Mutating an antibody Fv against a Leptospirillum MPN domain-containing protein

Target, the MPN domain-containing protein from Leptospirillum: MGLSGSRLLRTEVRLPETLAREILLHCQSVRPEEGCGLVASDSSGEPVAVLSVTNAFHFPVRYQMETREQFDAMKRLRREGWSLWAIFHSHPHSEPAPSPTDIRLAFYPDCYYLIAGLGTDPPVIRCFTIVDGVVSEASLKRVS

Starting Fv, with VH and VL each numbered sequentially: VH: EVKLQESGPSLVKPSQTLSLTCSVTGDSVLSGIWSWIRQFPGNRLEYMGFVLFFGKAYYNPSLKSRISITRDTSKNQYYLDLNSVTTEDTAVYYCANYDDQYWGQGTTVTVSS VL: DIELTQSPATLSVTPGNSVSISCRASQSLELEENLNWLFWYQQKSHESPRLLIKYATTLESGIPSRFSGSGSGTDFTLSINSVETEDLAVYFCQQSVNKIFTFGGGTKLEIK

Predicted structure:
């Protein structure tokens, strides 16, 4: 089922290990704040790049991407011919599942939402879709 | 420095479409989410809706059949179209960033025969 | 829709005195512990609104420290200590728990 102008969201999702590590490295480096950013896909729909962004919000239990960096990341997507594949952020302590705030801020129903759980060893990345406030988890496979 | 400026007609006749432009100036610091808000005579404020960077928009349900918010990122502009206006749509119209404290100066629109 | 009720509608004060403005929400504005999606705006005559307080209690950069916000859940207060003549304005609360915001009806602060 697609949304307007939409990507077909899958129940199984593949993420290259190099991109997964880049996400976790960024999120660990900004603890105890939530890390955040974007993942871009190429014209085939496969994830190809991580665009890490500074969290501009003051509280560790939520995030807000720095506006200038978000704008620059979106411009880079257009310049490269890339699409928005996922938005990611971390939960340094809480469950790696969307919070009520995360659901409230989920404006892009055509992409995946990745949540990096940093409260476990090893850290985990979980993948969700959030469409009109309805959360579904997709199986994420990190691949070589 | 970010600045927002509304432009468009100050007088619109009933049943016509009100069309406004918000011009954003400054280096490329604003992205994502832009909104329109109006203030009726007597000070009441109404949030009309917003548009995301990729063009998806969310509208106040009271306006949803009449309102369209669009953007042109190459011009750094966002637009409001409000169809089938009545005298009840007479207000000051503001553009603003959704999550930010930046507001335009506002433009007064009177709907009158 | 989340309704916001402000009181009083009009408030008259002598400079140097303190005032409080109430905003009551029809539903809780607290999505997560200690995160209330309530904002306060000041609007002077012939100007656009200006943000004063975000998330109920956090003073916006550049706003004088005589302004403060308090409250949680459904009951919120804007306080102005030692009111100055430049504080003549209408004050609005606003919720953003929902994607489409709603505003309180406003409180007009008059200076004697």
């Amino acid at each position: 089922m697609g949304l307007s102008g939409s990507r077909l969201l899958r129940t199984e999702v593949r993420l290259p290990e190099t991109l997964a590590r880049e996400i976790l490295l960024h999120c660990q480096s900004v603890r105890p704040e939530e890390g955040c950013g974007l993942v871009a896909s190429d014209s085939s729909g496969e994830p190809v790049a991580v665009l890490s962004v500074t969290n501009a919000f003051h509280f560790p239990v939520r995030y807000q991407m720095e506006t200038r960096e978000q704008f620059d990341a979106m411009k880079r997507l257009r310049r490269e011919g890339w699409s928005l594949w996922a938005i990611f952020h971390s939960h340094p302590h809480s469950e790696p599942a969307p919070s009520p705030t995360d659901i409230r801020l989920a404006f892009y129903p055509d992409c995946y939402y990745l949540i990096a759980g940093l409260g476990t060893d090893p850290p985990v990345i979980r993948c969700f879709t959030i469409v009109d406030g309805v959360v579904s988890e997709a199986s994420l496979k990190r691949v070589s | 420095e970010v600045k927002l400026q509304e432009s468009g007609p100050s007088l619109v006749k009933p049943s016509q479409t009100l069309s406004l432009t918000c011009s954003v100036t400054g280096d490329s610091v604003l992205s994502g989410i832009w909104s329109w808000i109006r203030q009726f005579p007597g000070n009441r404020l109404e949030y009309m809706g917003f548009v995301l960077f990729f063009g998806k928009a969310y509208y106040n349900p009271s306006l949803k059949s009449r309102i369209s918010i669009t953007r042109d990122t190459s011009k750094n502009q966002y637009y409001l179209d409000l169809n089938s206006v009545t005298t009840e749509d007479t207000a000051v119209y503001y553009c603003a960033n959704y999550d930010d404290q930046y507001w335009g100066q506002g433009t007064t629109v009177t709907v009158s025969s | 829709d989340i309704e916001l009720t402000q009181s009083p509608a009009t408030l008259s004060v002598t400079p140097g005195n303190s005032v409080s403005i109430s905003c009551r929400a029809s539903q809780s504005l607290e999505l997560e512990e200690n995160l209330n999606w309530l904002f306060w705006y000041q609007q002077k005559s012939h100007e656009s609104p200006r943000l004063l307080i975000k998330y109920a209690t956090t003073l916006e950069s550049g706003i004088p420290s005589r302004f403060s916000g308090s409250g949680s859940g459904t009951d919120f207060t804007l306080s102005i200590n030692s009111v100055e003549t430049e504080d003549l304005a209408v004050y609005f609360c606003q919720q953003s728990v929902n994607k489409i915001f709603t505003f309180g009806g406003g409180t007009k602060l008059e200076i004697k």

All structures here are models, and every effect on binding is a computed estimate that no experiment has checked.

Round 1. VH F54W has a strongly negative predicted effect. In the starting design, which is the first template, this CDR-H2 phenylalanine sits among target M74, L77, L84 and Y108. With tryptophan, no reliable binding mode emerges. The hydrophobic pocket probably lacks room for a second ring.

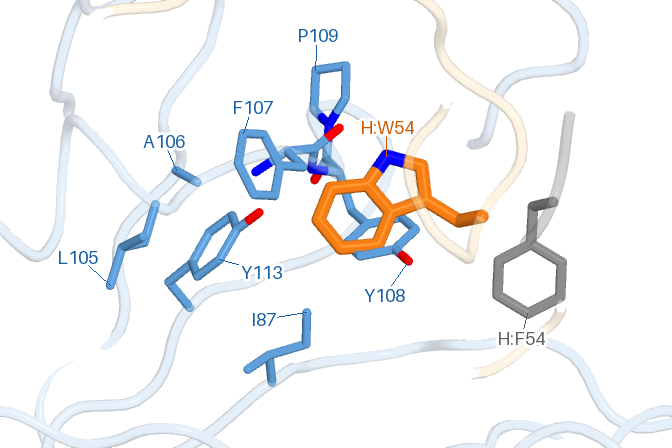
VH F54W overlaid on the template pose near target F107, Y108 and P109, with the old side chain gray, the new one orange and target residues blue. Only one of the repeated predictions is pictured each time, with dashes for its possible hydrogen bonds; the text goes by what most predictions agree on, which may be fewer bonds.

Round 2. For VL Y55F, the predicted effect is negative and large. The CDR-L2 tyrosine rests on target F57 and hydrogen-bonds to target R62. Phenylalanine keeps the ring but lacks the hydroxyl, which may be why the complex can no longer be modeled dependably.

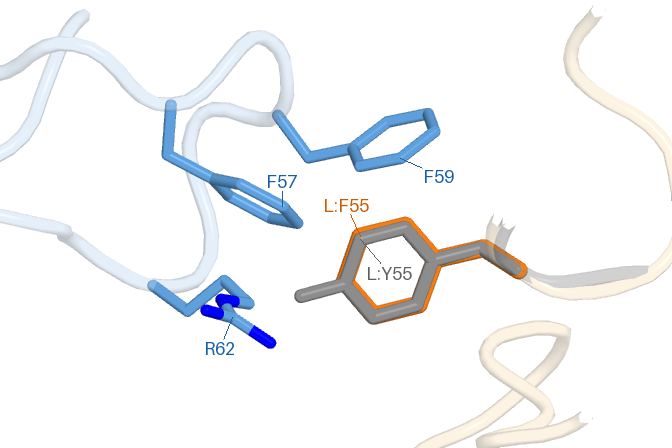
VL Y55F overlaid on the template pose beside target F57, F59 and R62.

Round 3. VH F53W gives a sharply negative predicted effect. This CDR-H2 phenylalanine lies against F71 and M74 on a target helix, and the mutant has no trustworthy pose. A broader ring may fit poorly against that nonpolar surface.

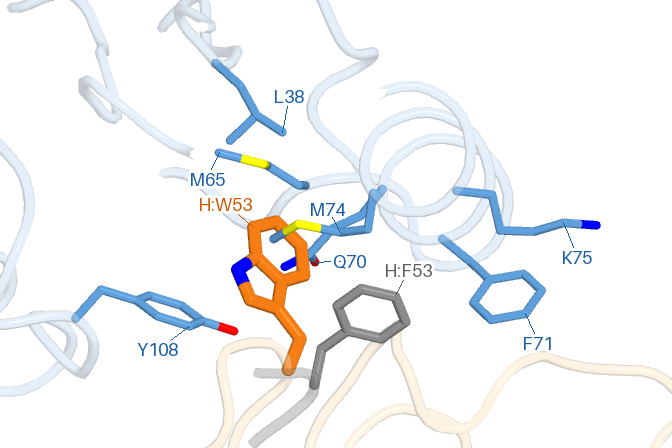
VH F53W overlaid on the template pose near target F71, M74 and K75.

Round 4. With VH Y98W, the predicted effect is heavily negative. The CDR-H3 tyrosine hydrogen-bonds to target R104 and presses against target F107. Tryptophan is bulkier and has no hydroxyl to accept a bond from arginine, and either difference could explain why its pose is uncertain.

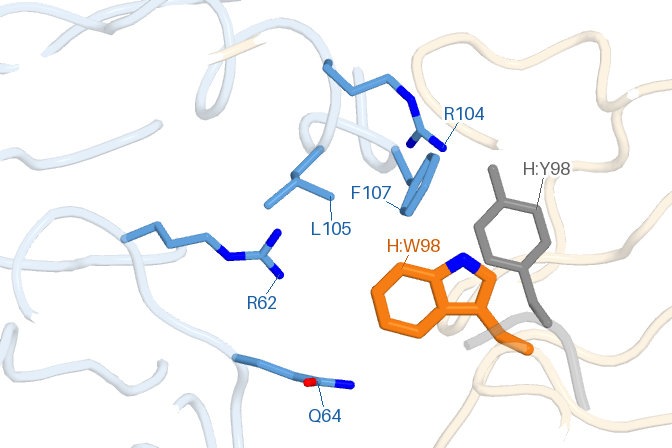
VH Y98W overlaid on the template pose near target R104, L105 and F107.

Round 5. The predicted effect of VH S28A is positive. In CDR-H1, the serine touches target F71, whereas alanine makes no consistent contact. VH V29 now meets F71, VH F54 gains a backbone hydrogen bond to target Y108, and VH K56 leans on that tyrosine. Meanwhile, VH S31 loses its contacts with target T67 and F71, and VH Y98 its bond to target R104. The benefit seems indirect, perhaps from a shift that presents a more hydrophobic side chain to F71. This variant becomes the template.

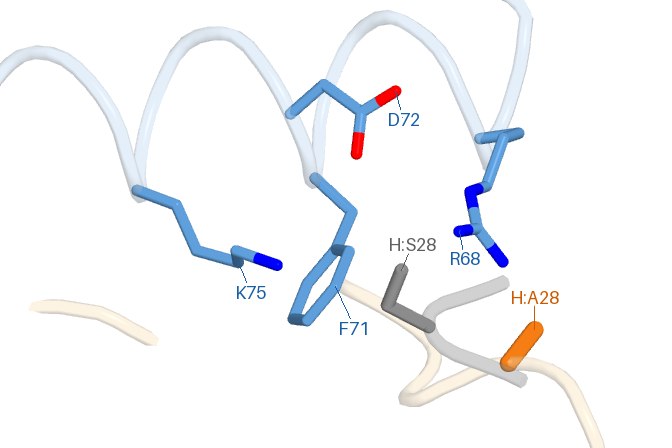
VH S28A with target R68, F71, D72 and K75.

Round 6. VH V29I and VL E32S together have a strongly negative predicted effect. The template's valine contacts target F71, while its CDR-L1 glutamate lies against target P100 and hydrogen-bonds to target T101. The pair yields no credible pose. Serine may be too short to replace glutamate, but the two mutations cannot be separated here.

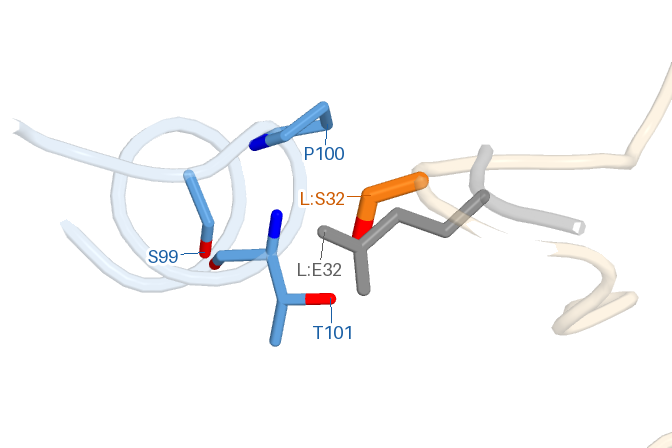
VL E32S overlaid on the template pose beside target S99, P100 and T101.

Round 7. VH Y58V produces a large negative predicted effect. This CDR-H2 tyrosine both packs against target F107 and hydrogen-bonds to its backbone. Valine has neither the reach nor a polar tip, which likely explains why no dependable complex is found.

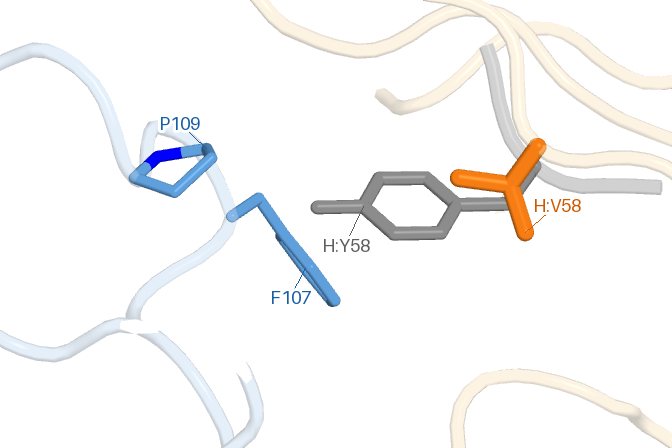
VH Y58V overlaid on the template pose near target F107 and P109.

Round 8. For VH D100E with VL T58E, the predicted effect is sharply negative. The CDR-H3 aspartate only grazes target T67, and the CDR-L2 threonine only brushes target F59. Such marginal contacts do not explain why the double mutant lacks a reliable pose.

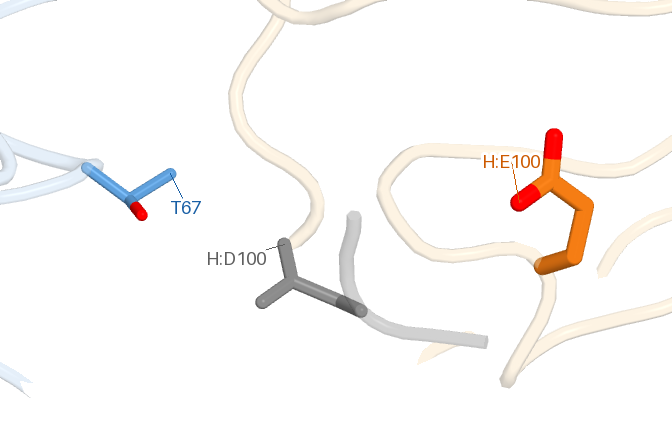
VH D100E overlaid on the template pose near target T67.

Round 9. Combining VH L30Y and VL L31F has a heavily negative predicted effect. The CDR-H1 leucine makes a glancing contact with target T67, and the CDR-L1 leucine sits against target P100 and R104. With both replaced, the binding mode is unresolved. Either rigid ring could crowd the interface.

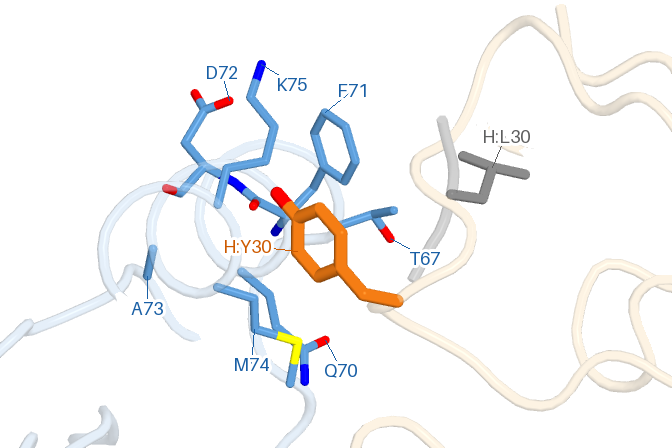
VH L30Y overlaid on the template pose near target T67, Q70 and F71.

Round 10. VH F54L has a positive predicted effect. Like phenylalanine in this template, leucine contacts target M74, L84 and Y108 and keeps the backbone hydrogen bond to Y108. Since the partners are unchanged, the gain may reflect an easier fit for a smaller, more flexible hydrophobic side chain. The mutation joins VH S28A in the template.

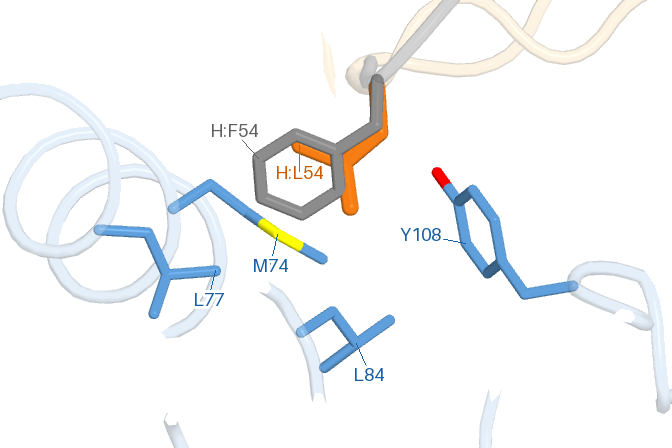
VH F54L among target M74, L77, L84 and Y108.

Round 11. When VH F53W is paired with VL E32Y, the predicted effect is strongly negative. The template's phenylalanine covers target F71, M74 and K75, while the glutamate touches target P100 and hydrogen-bonds to target S99 and T101, including the T101 backbone. No convincing pose remains. Tyrosine is unlikely to reproduce a carboxylate's bonds, but F53W alone was damaging in round 3 and could account for the result.

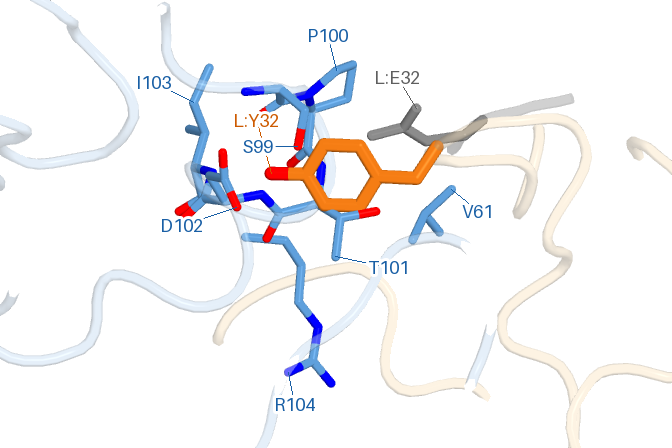
VL E32Y overlaid on the template pose near target S99, P100 and T101.

Round 12. For VH K56Y with VL N98T, the predicted effect is positive. The CDR-H2 lysine lies along target Y108 and P109, whereas tyrosine keeps P109 and reaches target M1 and L3, a nonpolar patch that plausibly suits a ring. In CDR-L3, asparagine has no stable contact, and threonine just skims target R104. VH Y98 regains its bond to R104 and contacts target F107, VL W37 meets target T101, and VH V29 leaves target T67. Neither mutation can be credited alone, and both enter the template.

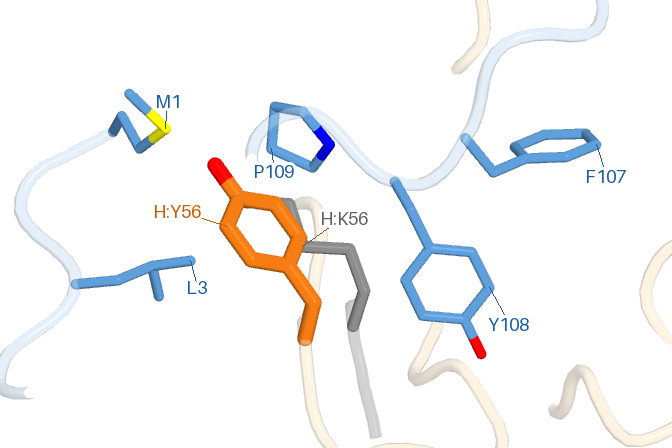
VH K56Y with target M1, L3, Y108 and P109.

Round 13. The predicted effect of VH L54K is negative and large. Lysine still touches target Y108 and forms a salt bridge with target D110, but gives up leucine's contacts with target M74 and L84 and the backbone bond to Y108. VH V29 also leaves target F71, while VH S31 returns to target T67 and F71. The new charge pair apparently cannot make up for vacating the hydrophobic pocket.

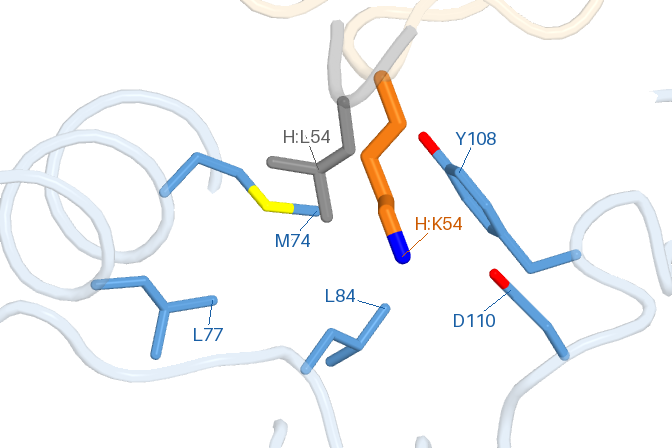
VH L54K with target M74, L84, Y108 and D110.

Round 14. VH L30I has a negative predicted effect. In the current template, leucine is well seated against target T67, R68 and F71, but isoleucine only brushes T67 and F71. The two are the same size, so branching closer to the backbone probably spoils the fit against this helix.

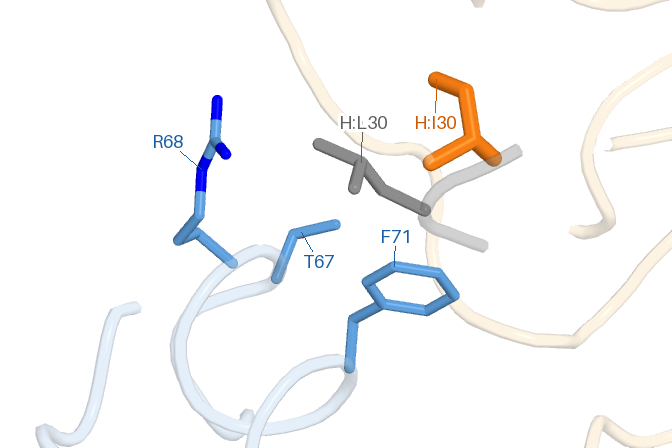
VH L30I beside target T67, R68 and F71.

Round 15. With VL K99Q, the predicted effect is heavily negative. The CDR-L3 lysine rests on target F107 and hydrogen-bonds to the backbone of target R104 and A106. Glutamine keeps the first two contacts but loses A106. Elsewhere, VH Y56 gains contacts with target Y108 and D110, but the bonds from VH L54 to Y108 and from VH T73 to target R78 disappear, and VH R71 approaches the like-charged R78. Lysine's long, charged side chain may anchor the whole pose by engaging two backbone carbonyls.

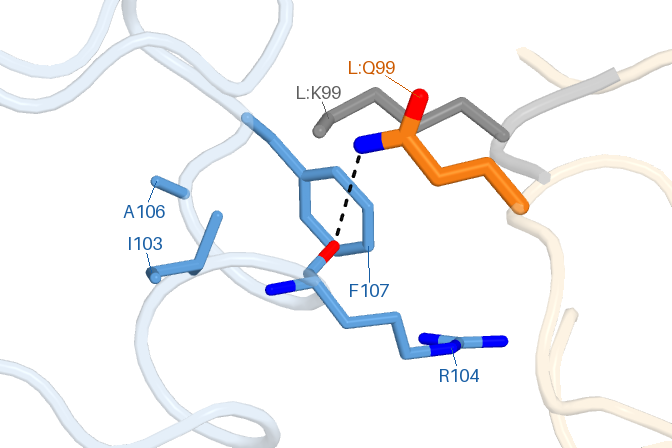
VL K99Q with target R104, A106 and F107.

Round 16. The reversion VH L54F gives a sharply negative predicted effect. Leucine's contacts with target M74, L84 and Y108 give way to an uncertain pose. Earlier templates accommodated phenylalanine here, so the mutations from round 12, perhaps the nearby VH Y56, may have made the site less tolerant of a ring.

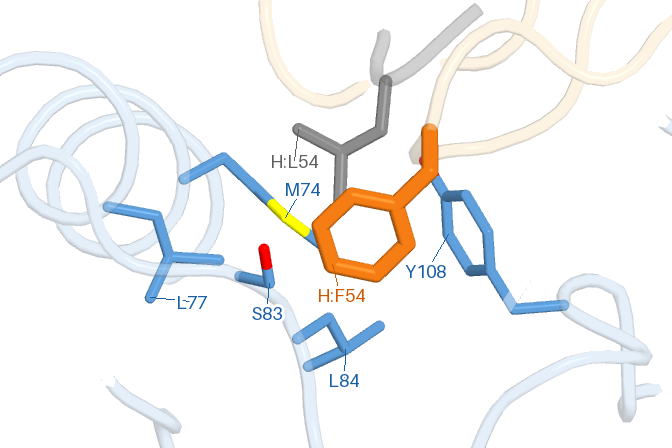
VH L54F overlaid on the template pose among target M74, L77, L84 and Y108.

Round 17. VH V29I plus VH L30I has a negative predicted effect. Isoleucine at 29 keeps valine's contact with target F71 and adds target R68. At 30, leucine's packing against target T67, R68 and F71 is replaced by a backbone hydrogen bond to T67. As in round 14, the lost packing is the likely cost, and V29I does not make up for it.

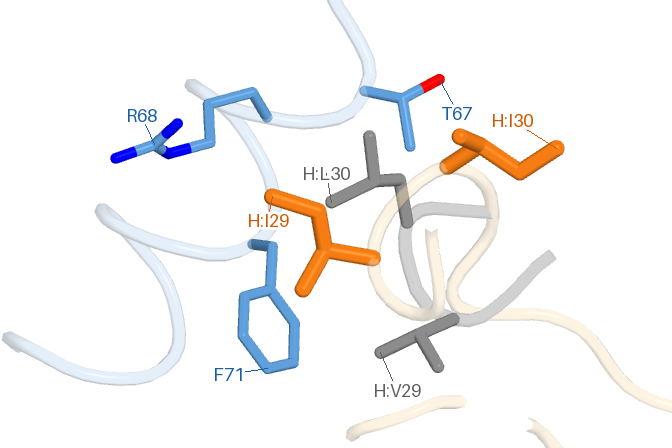
VH V29I and VH L30I near target T67, R68 and F71, with the template overlaid on the new pose.

The best design is the template from round 12, carrying VH S28A, F54L and K56Y and VL N98T. Its interface is modeled with confidence, and its predicted binding is much better than that of the starting Fv.

Final sequence: VH: EVKLQESGPSLVKPSQTLSLTCSVTGDAVLSGIWSWIRQFPGNRLEYMGFVLFLGYAYYNPSLKSRISITRDTSKNQYYLDLNSVTTEDTAVYYCANYDDQYWGQGTTVTVSS VL: DIELTQSPATLSVTPGNSVSISCRASQSLELEENLNWLFWYQQKSHESPRLLIKYATTLESGIPSRFSGSGSGTDFTLSINSVETEDLAVYFCQQSVTKIFTFGGGTKLEIK

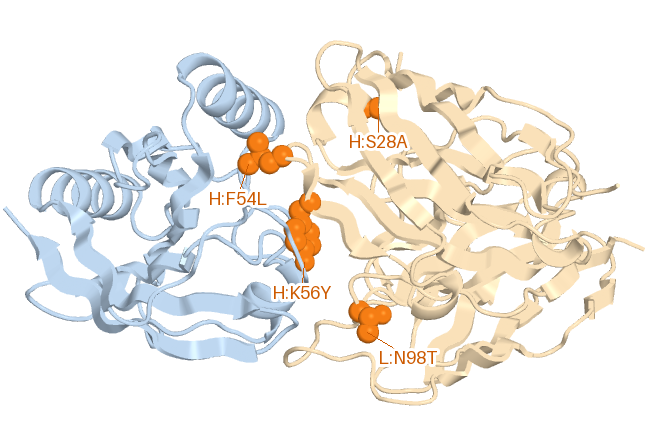
The final complex, with the target pale blue, the Fv pale orange and side chains that differ from the start shown as orange spheres.

For this target, the predictions favor closely fitted hydrophobic side chains along the helix bearing F71 and M74: valine at VH 29, leucine at VH 30 and phenylalanine at VH 53, with alanine beside them at VH 28. The pocket formed by target M74, L84 and Y108 prefers leucine at VH 54. Tyrosine at VH 56, tested only with threonine at VL 98, extends the interface to target M1 and L3.

Around target R104 and F107, the models favor residues that combine packing with hydrogen bonding, namely tyrosines at VH 58 and VH 98 and lysine at VL 99. Glutamate at VL 32 suits target S99 and T101, though it was never changed alone. Tyrosine is also preferred at VL 55, even though its bond to target R62 is absent from the final model.

The predictions argue against tryptophan at VH 53, 54 or 98, isoleucine at VH 30, trading the VH 54 pocket for a salt bridge, and removing the polar groups that reach the target's backbone.